User: The target is an HD domain-containing protein from Micrococcaceae.

Target sequence: MGDALADFDEDIQIAGYLHDIAEDTPITRQALLEMGVSERAVDIIERVTRRFHDDPDDYDAGIRFVAEDHDATLVKIADNAHNSLPERVKALAEKWPDKPPVTRYADARPVLYTAVPREEVRMILERINPYLIPELDEIVPE

Starting nanobody sequence: QVQLVESGGGLVQVGGSLRLSCVVSGSINKYAIYGWYRQAPGKRREMVADISGNGRAGYAGSVKGRFTISRDNAKKTSYLQMNNVKPEDTGVYYCRLLNNGAYWGQGTQVTVSS

Computed backbone of the complex, before any changes:
Amino acid sequence: MGDALADFDEDIQIAGYLHDIAEDTPITRQALLEMGVSERAVDIIERVTRRFHDDPDDYDAGIRFVAEDHDATLVKIADNAHNSLPERVKALAEKWPDKPPVTRYADARPVLYTAVPREEVRMILERINPYLIPELDEIVPE
Amino acid sequence: QVQLVESGGGLVQVGGSLRLSCVVSGSINKYAIYGWYRQAPGKRREMVADISGNGRAGYAGSVKGRFTISRDNAKKTSYLQMNNVKPEDTGVYYCRLLNNGAYWGQGTQVTVSS
Repeated sequence: MGDALADFDEDIQIAGYLHDIAEDTPITRQALLEMGVSERAVDIIERVTRRFHDDPDDYDAGIRFVAEDHDATLVKIADNAHNSLPERVKALAEKWPDKPPVTRYADARPVLYTAVPREEVRMILERINPYLIPELDEIVPE
Repeated sequence: QVQLVESGGGLVQVGGSLRLSCVVSGSINKYAIYGWYRQAPGKRREMVADISGNGRAGYAGSVKGRFTISRDNAKKTSYLQMNNVKPEDTGVYYCRLLNNGAYWGQGTQVTVSS
């Protein structure tokens, strides 16, 4: 996921690498700062990580909150694209067979793809999930 | 390129109403998202309301029930209806459009006086 962001600045790349850890552990803002993570990177991490949101169960509101910030949107696009790979879709459906997350990832893409320049979305998708490029072209036509 | 022009700002008394407009020039895709933000002196710009292409709106807790965002796709315009305004609503209000990236207007001043 962080490699999908390789063409962007360091704070975006660091947030991409640390997003999974921030989502999966109780690590705090203060702990990240003490590790030497910049305030900007921590701000991005907090914005993209649902457990820091006011209502983590309202996924759609969380996506609009992410879309307020250009850098956070790029990180979330990479995360969304990774989780939309066929092998990831299969793994997630096996993990949550009653409520697989594939639909909410698809519903998020119009918001995320519209929030940043399409060329930046394409750069991410080319690296991690080129199967989504036709959908990008439909959502944000040239 | 896309350009945004806000209008409708000004002086309004506490408890009064004001309607802001944001007119967009240029091409808009169907998934474009309008937003209204505000910035009081010495504070960060904060979200007030947004409205998606399908008409679903979201509001900051501080304005919920008092402000209404709407959009007119034929006129490429978003409106922010501000009712029962309070002194804390004073600030510069910015229109934002998400449409192949973020575009911002120049802002319109709203001043709530007693």

Model: All structures and outcomes here are computed from predictions of the binding interface, not measured.

User: What does N to Y at position 100 of the nanobody do, numbering sequentially along the chain?

Model: N100, in CDR3, hydrogen-bonds to the backbone of target T114 and R118 and rests against R118 and V140. The mutant is predicted to bind far more weakly than the starting design, our current lead. No reliable binding arrangement emerges, perhaps because tyrosine cannot reproduce the small amide's bond to R118.

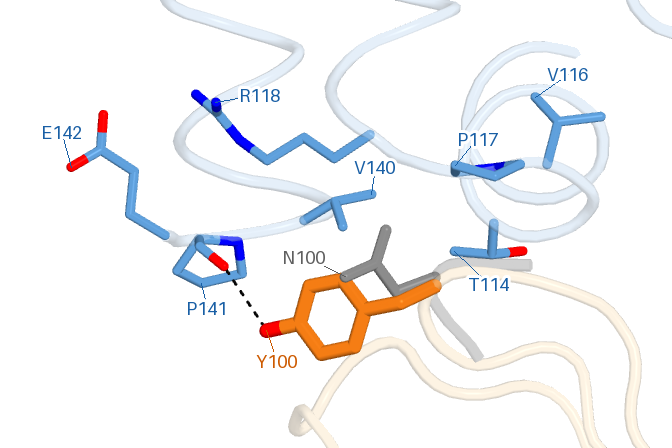
N to Y at position 100, with the old side chain gray, the new one orange, and target residues including T114, R118 and V140 blue. Here and below, any dashes link polar atoms that lie close in one sampled model; the text goes by what most predictions agree on, which may be fewer bonds.

User: What about Y to K at position 31 with R to D at position 96?

Model: Y31, in CDR1, lies against target P110 and I139, while R96, in CDR3, only grazes target E68. The pair underperforms badly in silico and cannot be placed with confidence. Lysine may suit the nonpolar patch poorly, and aspartate may repel E68, but their effects cannot be separated.

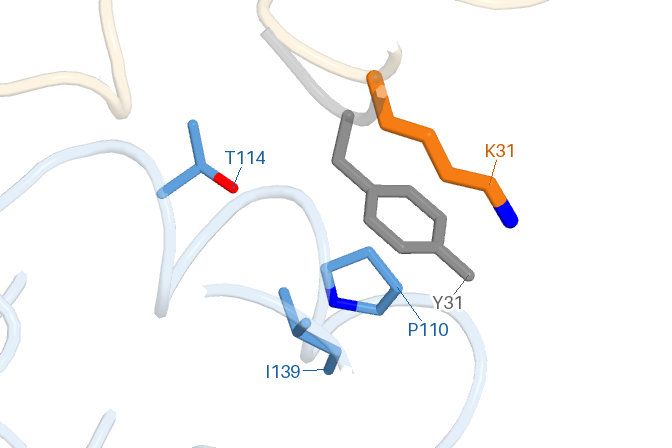
Y to K at position 31, overlaid on the lead's pose near target P110, T114 and I139.

User: And L to P at position 98?

Model: L98, in CDR3, sits against T114 and A115 on a target helix. This swap is predicted to destabilize the complex greatly, leaving its geometry uncertain. Proline may distort the adjoining stretch of CDR3, which pairs with the target's backbone.

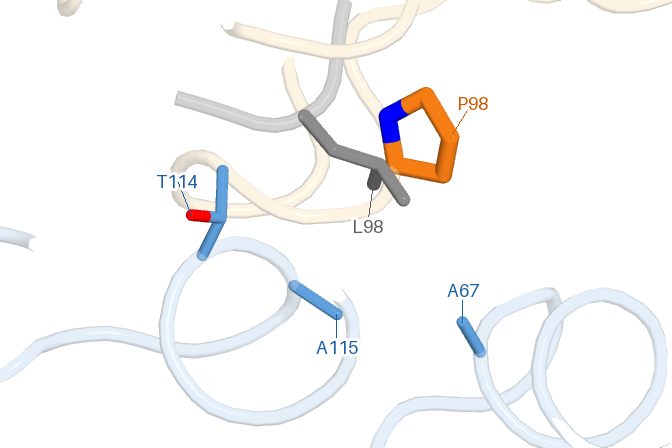
L to P at position 98, overlaid on the lead's pose near target A67, T114 and A115.

User: How does Y to S at position 31 fare?

Model: This removes the ring that covers target P110 and I139. Predicted binding is much weaker. S31 only brushes the target, and although binder A102 gains a backbone bond to target A115, binder R56 loses its salt bridge to target D60, and binder G101 its backbone bond to target V116. The ring probably helps seat the whole nanobody.

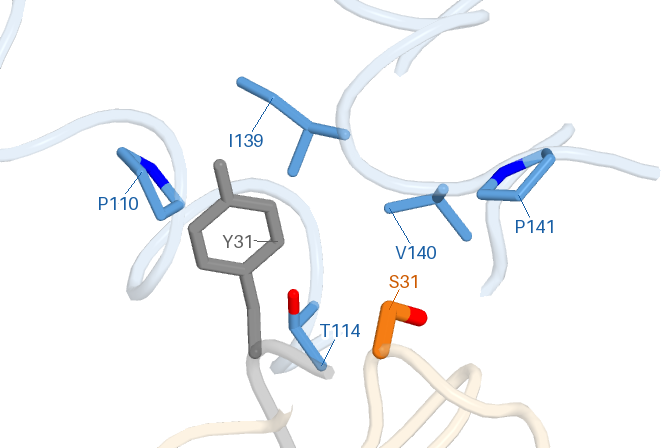
Y to S at position 31, beside target P110, T114 and I139.

User: What happens with N to L at position 100?

Model: The amide being replaced bonds to the backbone of target R118. In silico, the mutant underperforms the current lead by a wide margin, with no dependable docking. Leucine is close to asparagine in size, which suggests that hydrogen bonding matters here beyond simple fit.

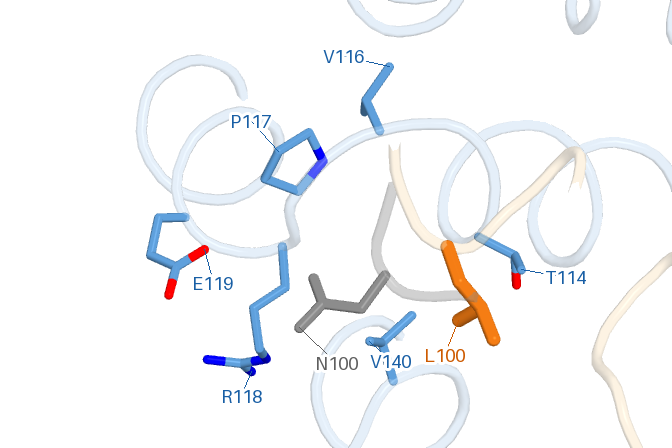
N to L at position 100, overlaid on the lead's pose near target T114, R118 and V140.

User: And L to I at position 98?

Model: The leucine touching target T114 and A115 becomes its isomer. The mutant is predicted to bind far more weakly, and its placement is unresolved. Isoleucine is similarly hydrophobic but branches closer to the backbone, so shape is the likely problem.

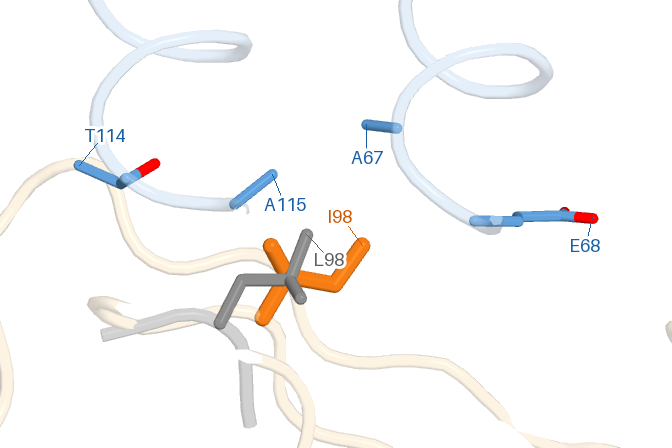
L to I at position 98, beside target A67, E68, T114 and A115.

User: What about Y to W at position 31 with N to I at position 100?

Model: Y31 contacts target P110 and I139, and N100 bonds to target T114 and R118. Together the swaps are predicted to destabilize the complex severely, and no trustworthy arrangement appears. Losing the amide could be enough to explain this, so tryptophan's own effect is unknown.

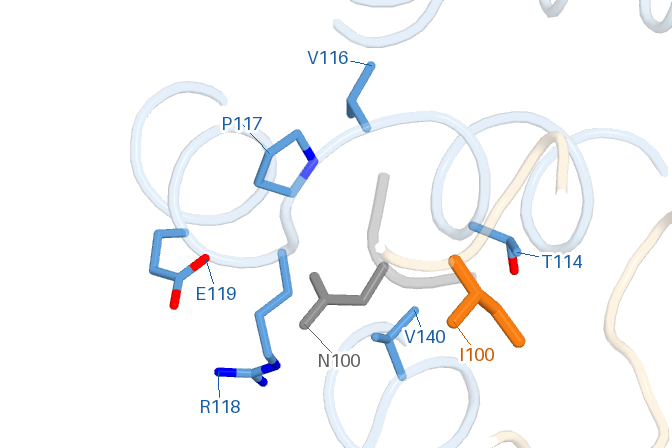
N to I at position 100, overlaid on the lead's pose near target T114, R118 and V140.

User: What does A to I at position 32 do?

Model: A32, in CDR1, hardly reaches target T114. The mutant underperforms heavily in silico, without a convincing bound position. So faint a contact doesn't explain that, though a bulkier residue might disturb the loop's shape.

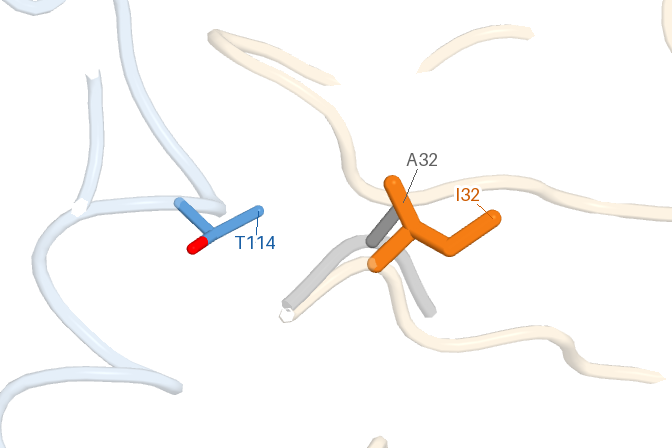
A to I at position 32, beside target T114.

User: And N to L at position 29?

Model: N29, in CDR1, skims target T114, I139, V140 and P141. Predicted binding is about the same, so the current lead stays. L29 settles against target V140 and binder Y37 gains a hydrogen bond to target E68, but binder R56 loses its salt bridge to target D60. These changes may cancel out.

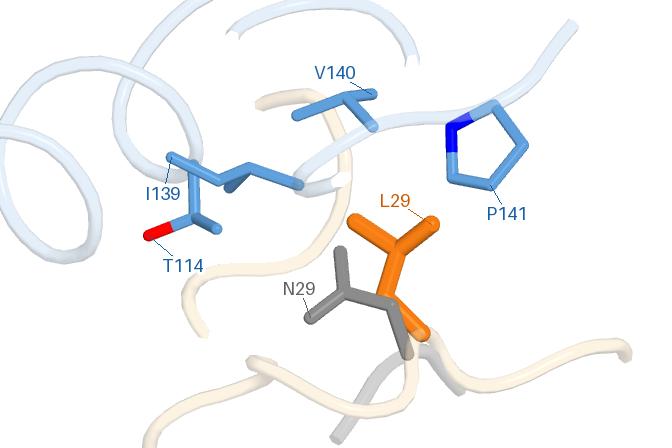
N to L at position 29, beside target T114, I139, V140 and P141.

User: How about D to G at position 50 with N to L at position 100?

Model: D50, in CDR2, forms a salt bridge with target R64, and N100 bonds to target T114 and R118. Far weaker binding is predicted, with no clear docking geometry. The leucine swap does that alone, so this says little about D50.

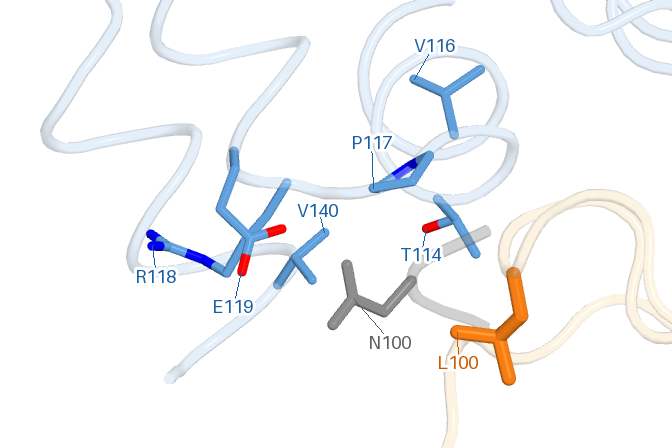
N to L at position 100 in the double mutant, overlaid on the lead's pose near target T114, R118 and V140.

User: What about I to F at position 33?

Model: I33, in CDR1, leans on target V111. The mutant roughly matches the current lead in silico and is not kept. F33 reaches target R64 as well as V111, and binder Y31 and Y37 gain contacts with target E138 and E68, respectively. Binder N100 loses its backbone bond to target T114, possibly offsetting those gains.

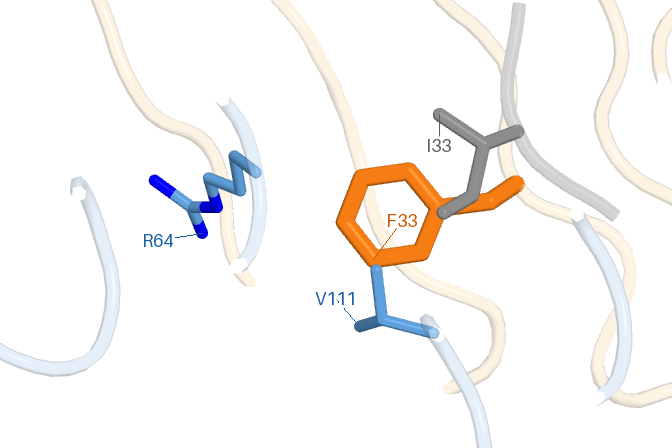
I to F at position 33, beside target R64 and V111.

User: And N to D at position 29 with L to S at position 98?

Model: N29 lightly touches the target around I139, while L98 rests on target T114 and A115. This mutant is predicted to destabilize the complex sharply and has no reliable placement. Serine may be too small to fill leucine's space, though the new charge at position 29 could also contribute.

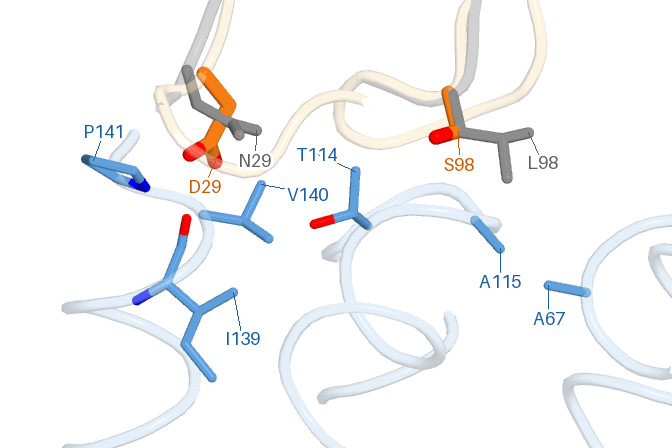
L to S at position 98 and N to D at position 29, overlaid on the lead's pose near target T114, A115 and I139.

User: What does L to N at position 98 do?

Model: A polar amide replaces the leucine against target T114 and A115. Predicted stability is essentially unchanged, and the current lead stays. N98 keeps those contacts. Binder N29 gains contact with target P141 and binder Y31 bonds to target E138, while binder N100 loses its backbone bond to target T114. Asparagine branches at the same carbon as leucine, so shape seems to matter more here than hydrophobicity.

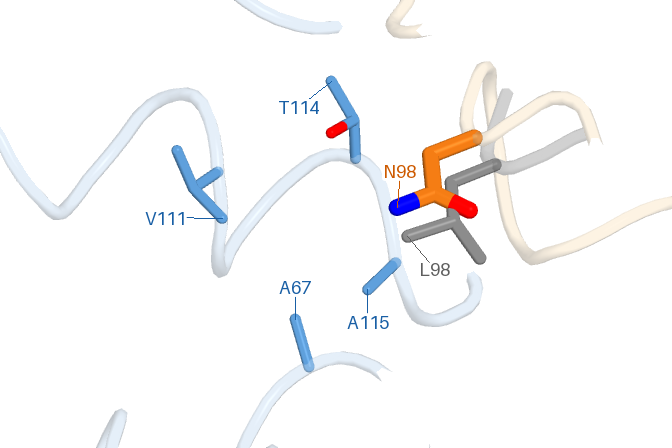
L to N at position 98, beside target A67, V111, T114 and A115.

User: How does N to Y at position 99 fare?

Model: N99, in CDR3, pairs its backbone with that of target T114. The mutant is predicted to bind more tightly and becomes the current lead. Y99 keeps that bond and adds contact with target V140. Binder N29 now hydrogen-bonds to the backbone of target I139, binder Y31 bonds to target E138, and binder R56 lies against target D60. The ring probably adds nonpolar contact without disturbing the backbone pairing.

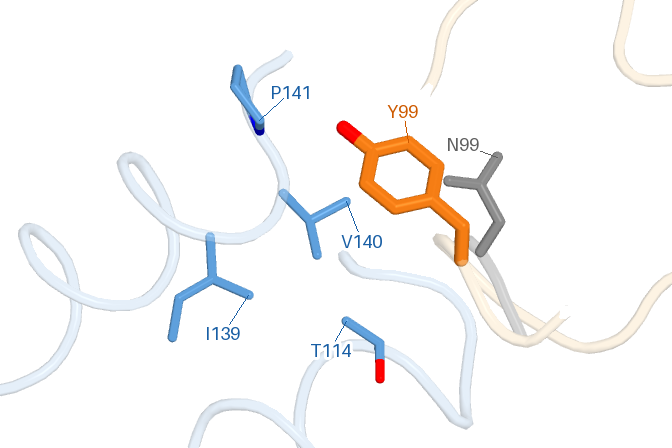
N to Y at position 99, beside target T114, I139, V140 and P141.

User: With Y99 in place, what about Y to L at position 31?

Model: In the current lead, Y31 touches target P110, E138 and I139 and hydrogen-bonds to E138. The swap underperforms in silico and is dropped. L31 retains only I139, although binder M47 and L98 gain contacts with target E68 and A67, respectively. Leucine apparently supplies some of the nonpolar contact but lacks tyrosine's reach and hydroxyl.

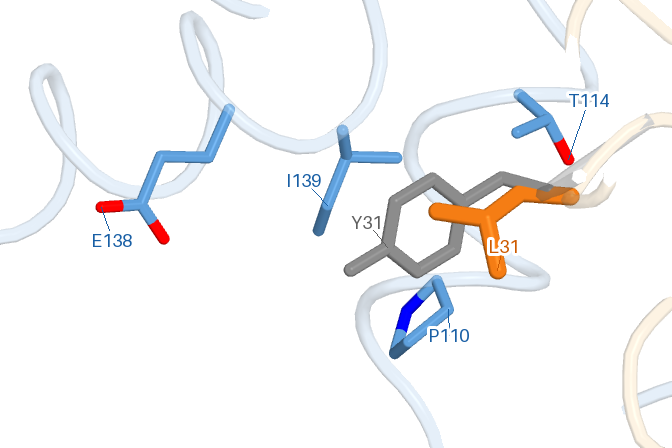
Y to L at position 31, beside target P110, E138 and I139.

User: And I to V at position 33 with G to L at position 58?

Model: I33 rests on target V111, and G58, in CDR2, scarcely meets target R64. The pair outperforms the current lead in silico, and both swaps are kept. V33 only grazes target V111 and T114, while L58 lies against target A61 and R64. Binder S52 gains a hydrogen bond to target R64, and binder Y37 gains packing against target E68. Binder R56 gains a salt bridge to target D58 but loses its packing against target D60. Leucine may fill space that glycine leaves empty, but neither swap is tested alone.

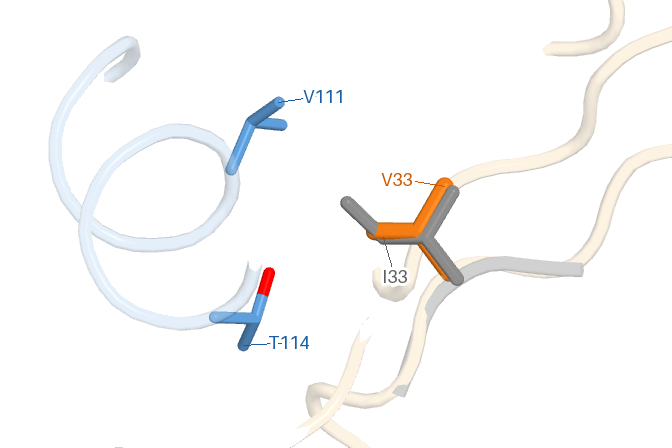
I to V at position 33, beside target V111 and T114.

User: Which design comes out best overall?

Model: The one combining I to V at position 33, G to L at position 58 and N to Y at position 99. It is predicted to bind far more tightly than the starting nanobody, with a confidently modelled interface.

Final sequence: QVQLVESGGGLVQVGGSLRLSCVVSGSINKYAVYGWYRQAPGKRREMVADISGNGRALYAGSVKGRFTISRDNAKKTSYLQMNNVKPEDTGVYYCRLLYNGAYWGQGTQVTVSS

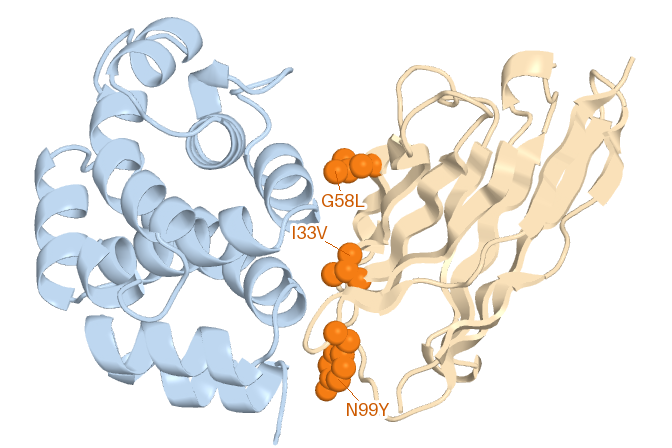
The whole final complex, with the target pale blue, the binder pale orange, and side chains that differ from the start as orange spheres.

User: What does this target want from a binder?

Model: The predictions favor a CDR3 whose residues 99 to 101 pair with the target's backbone at T114 and V116. Around that pairing, they favor leucine or the similarly shaped asparagine at binder position 98, tyrosine at 99 to reach target V140, and asparagine at 100 to bond to the backbone of target R118. In CDR1, they favor tyrosine at 31, spanning target P110, E138 and I139.

In CDR2, the best model surrounds target R64 with the binder's acidic D50, polar S52 and nonpolar L58, while binder R56 pairs with target D58 and D60. Binder Y37 meets target E68. The separate contributions of these residues are untested.

Binder positions 29 and 33 appear to tolerate some change. The predictions argue against serine or leucine at 31, isoleucine at 32, proline or isoleucine at 98, and hydrophobic or aromatic replacements at 100.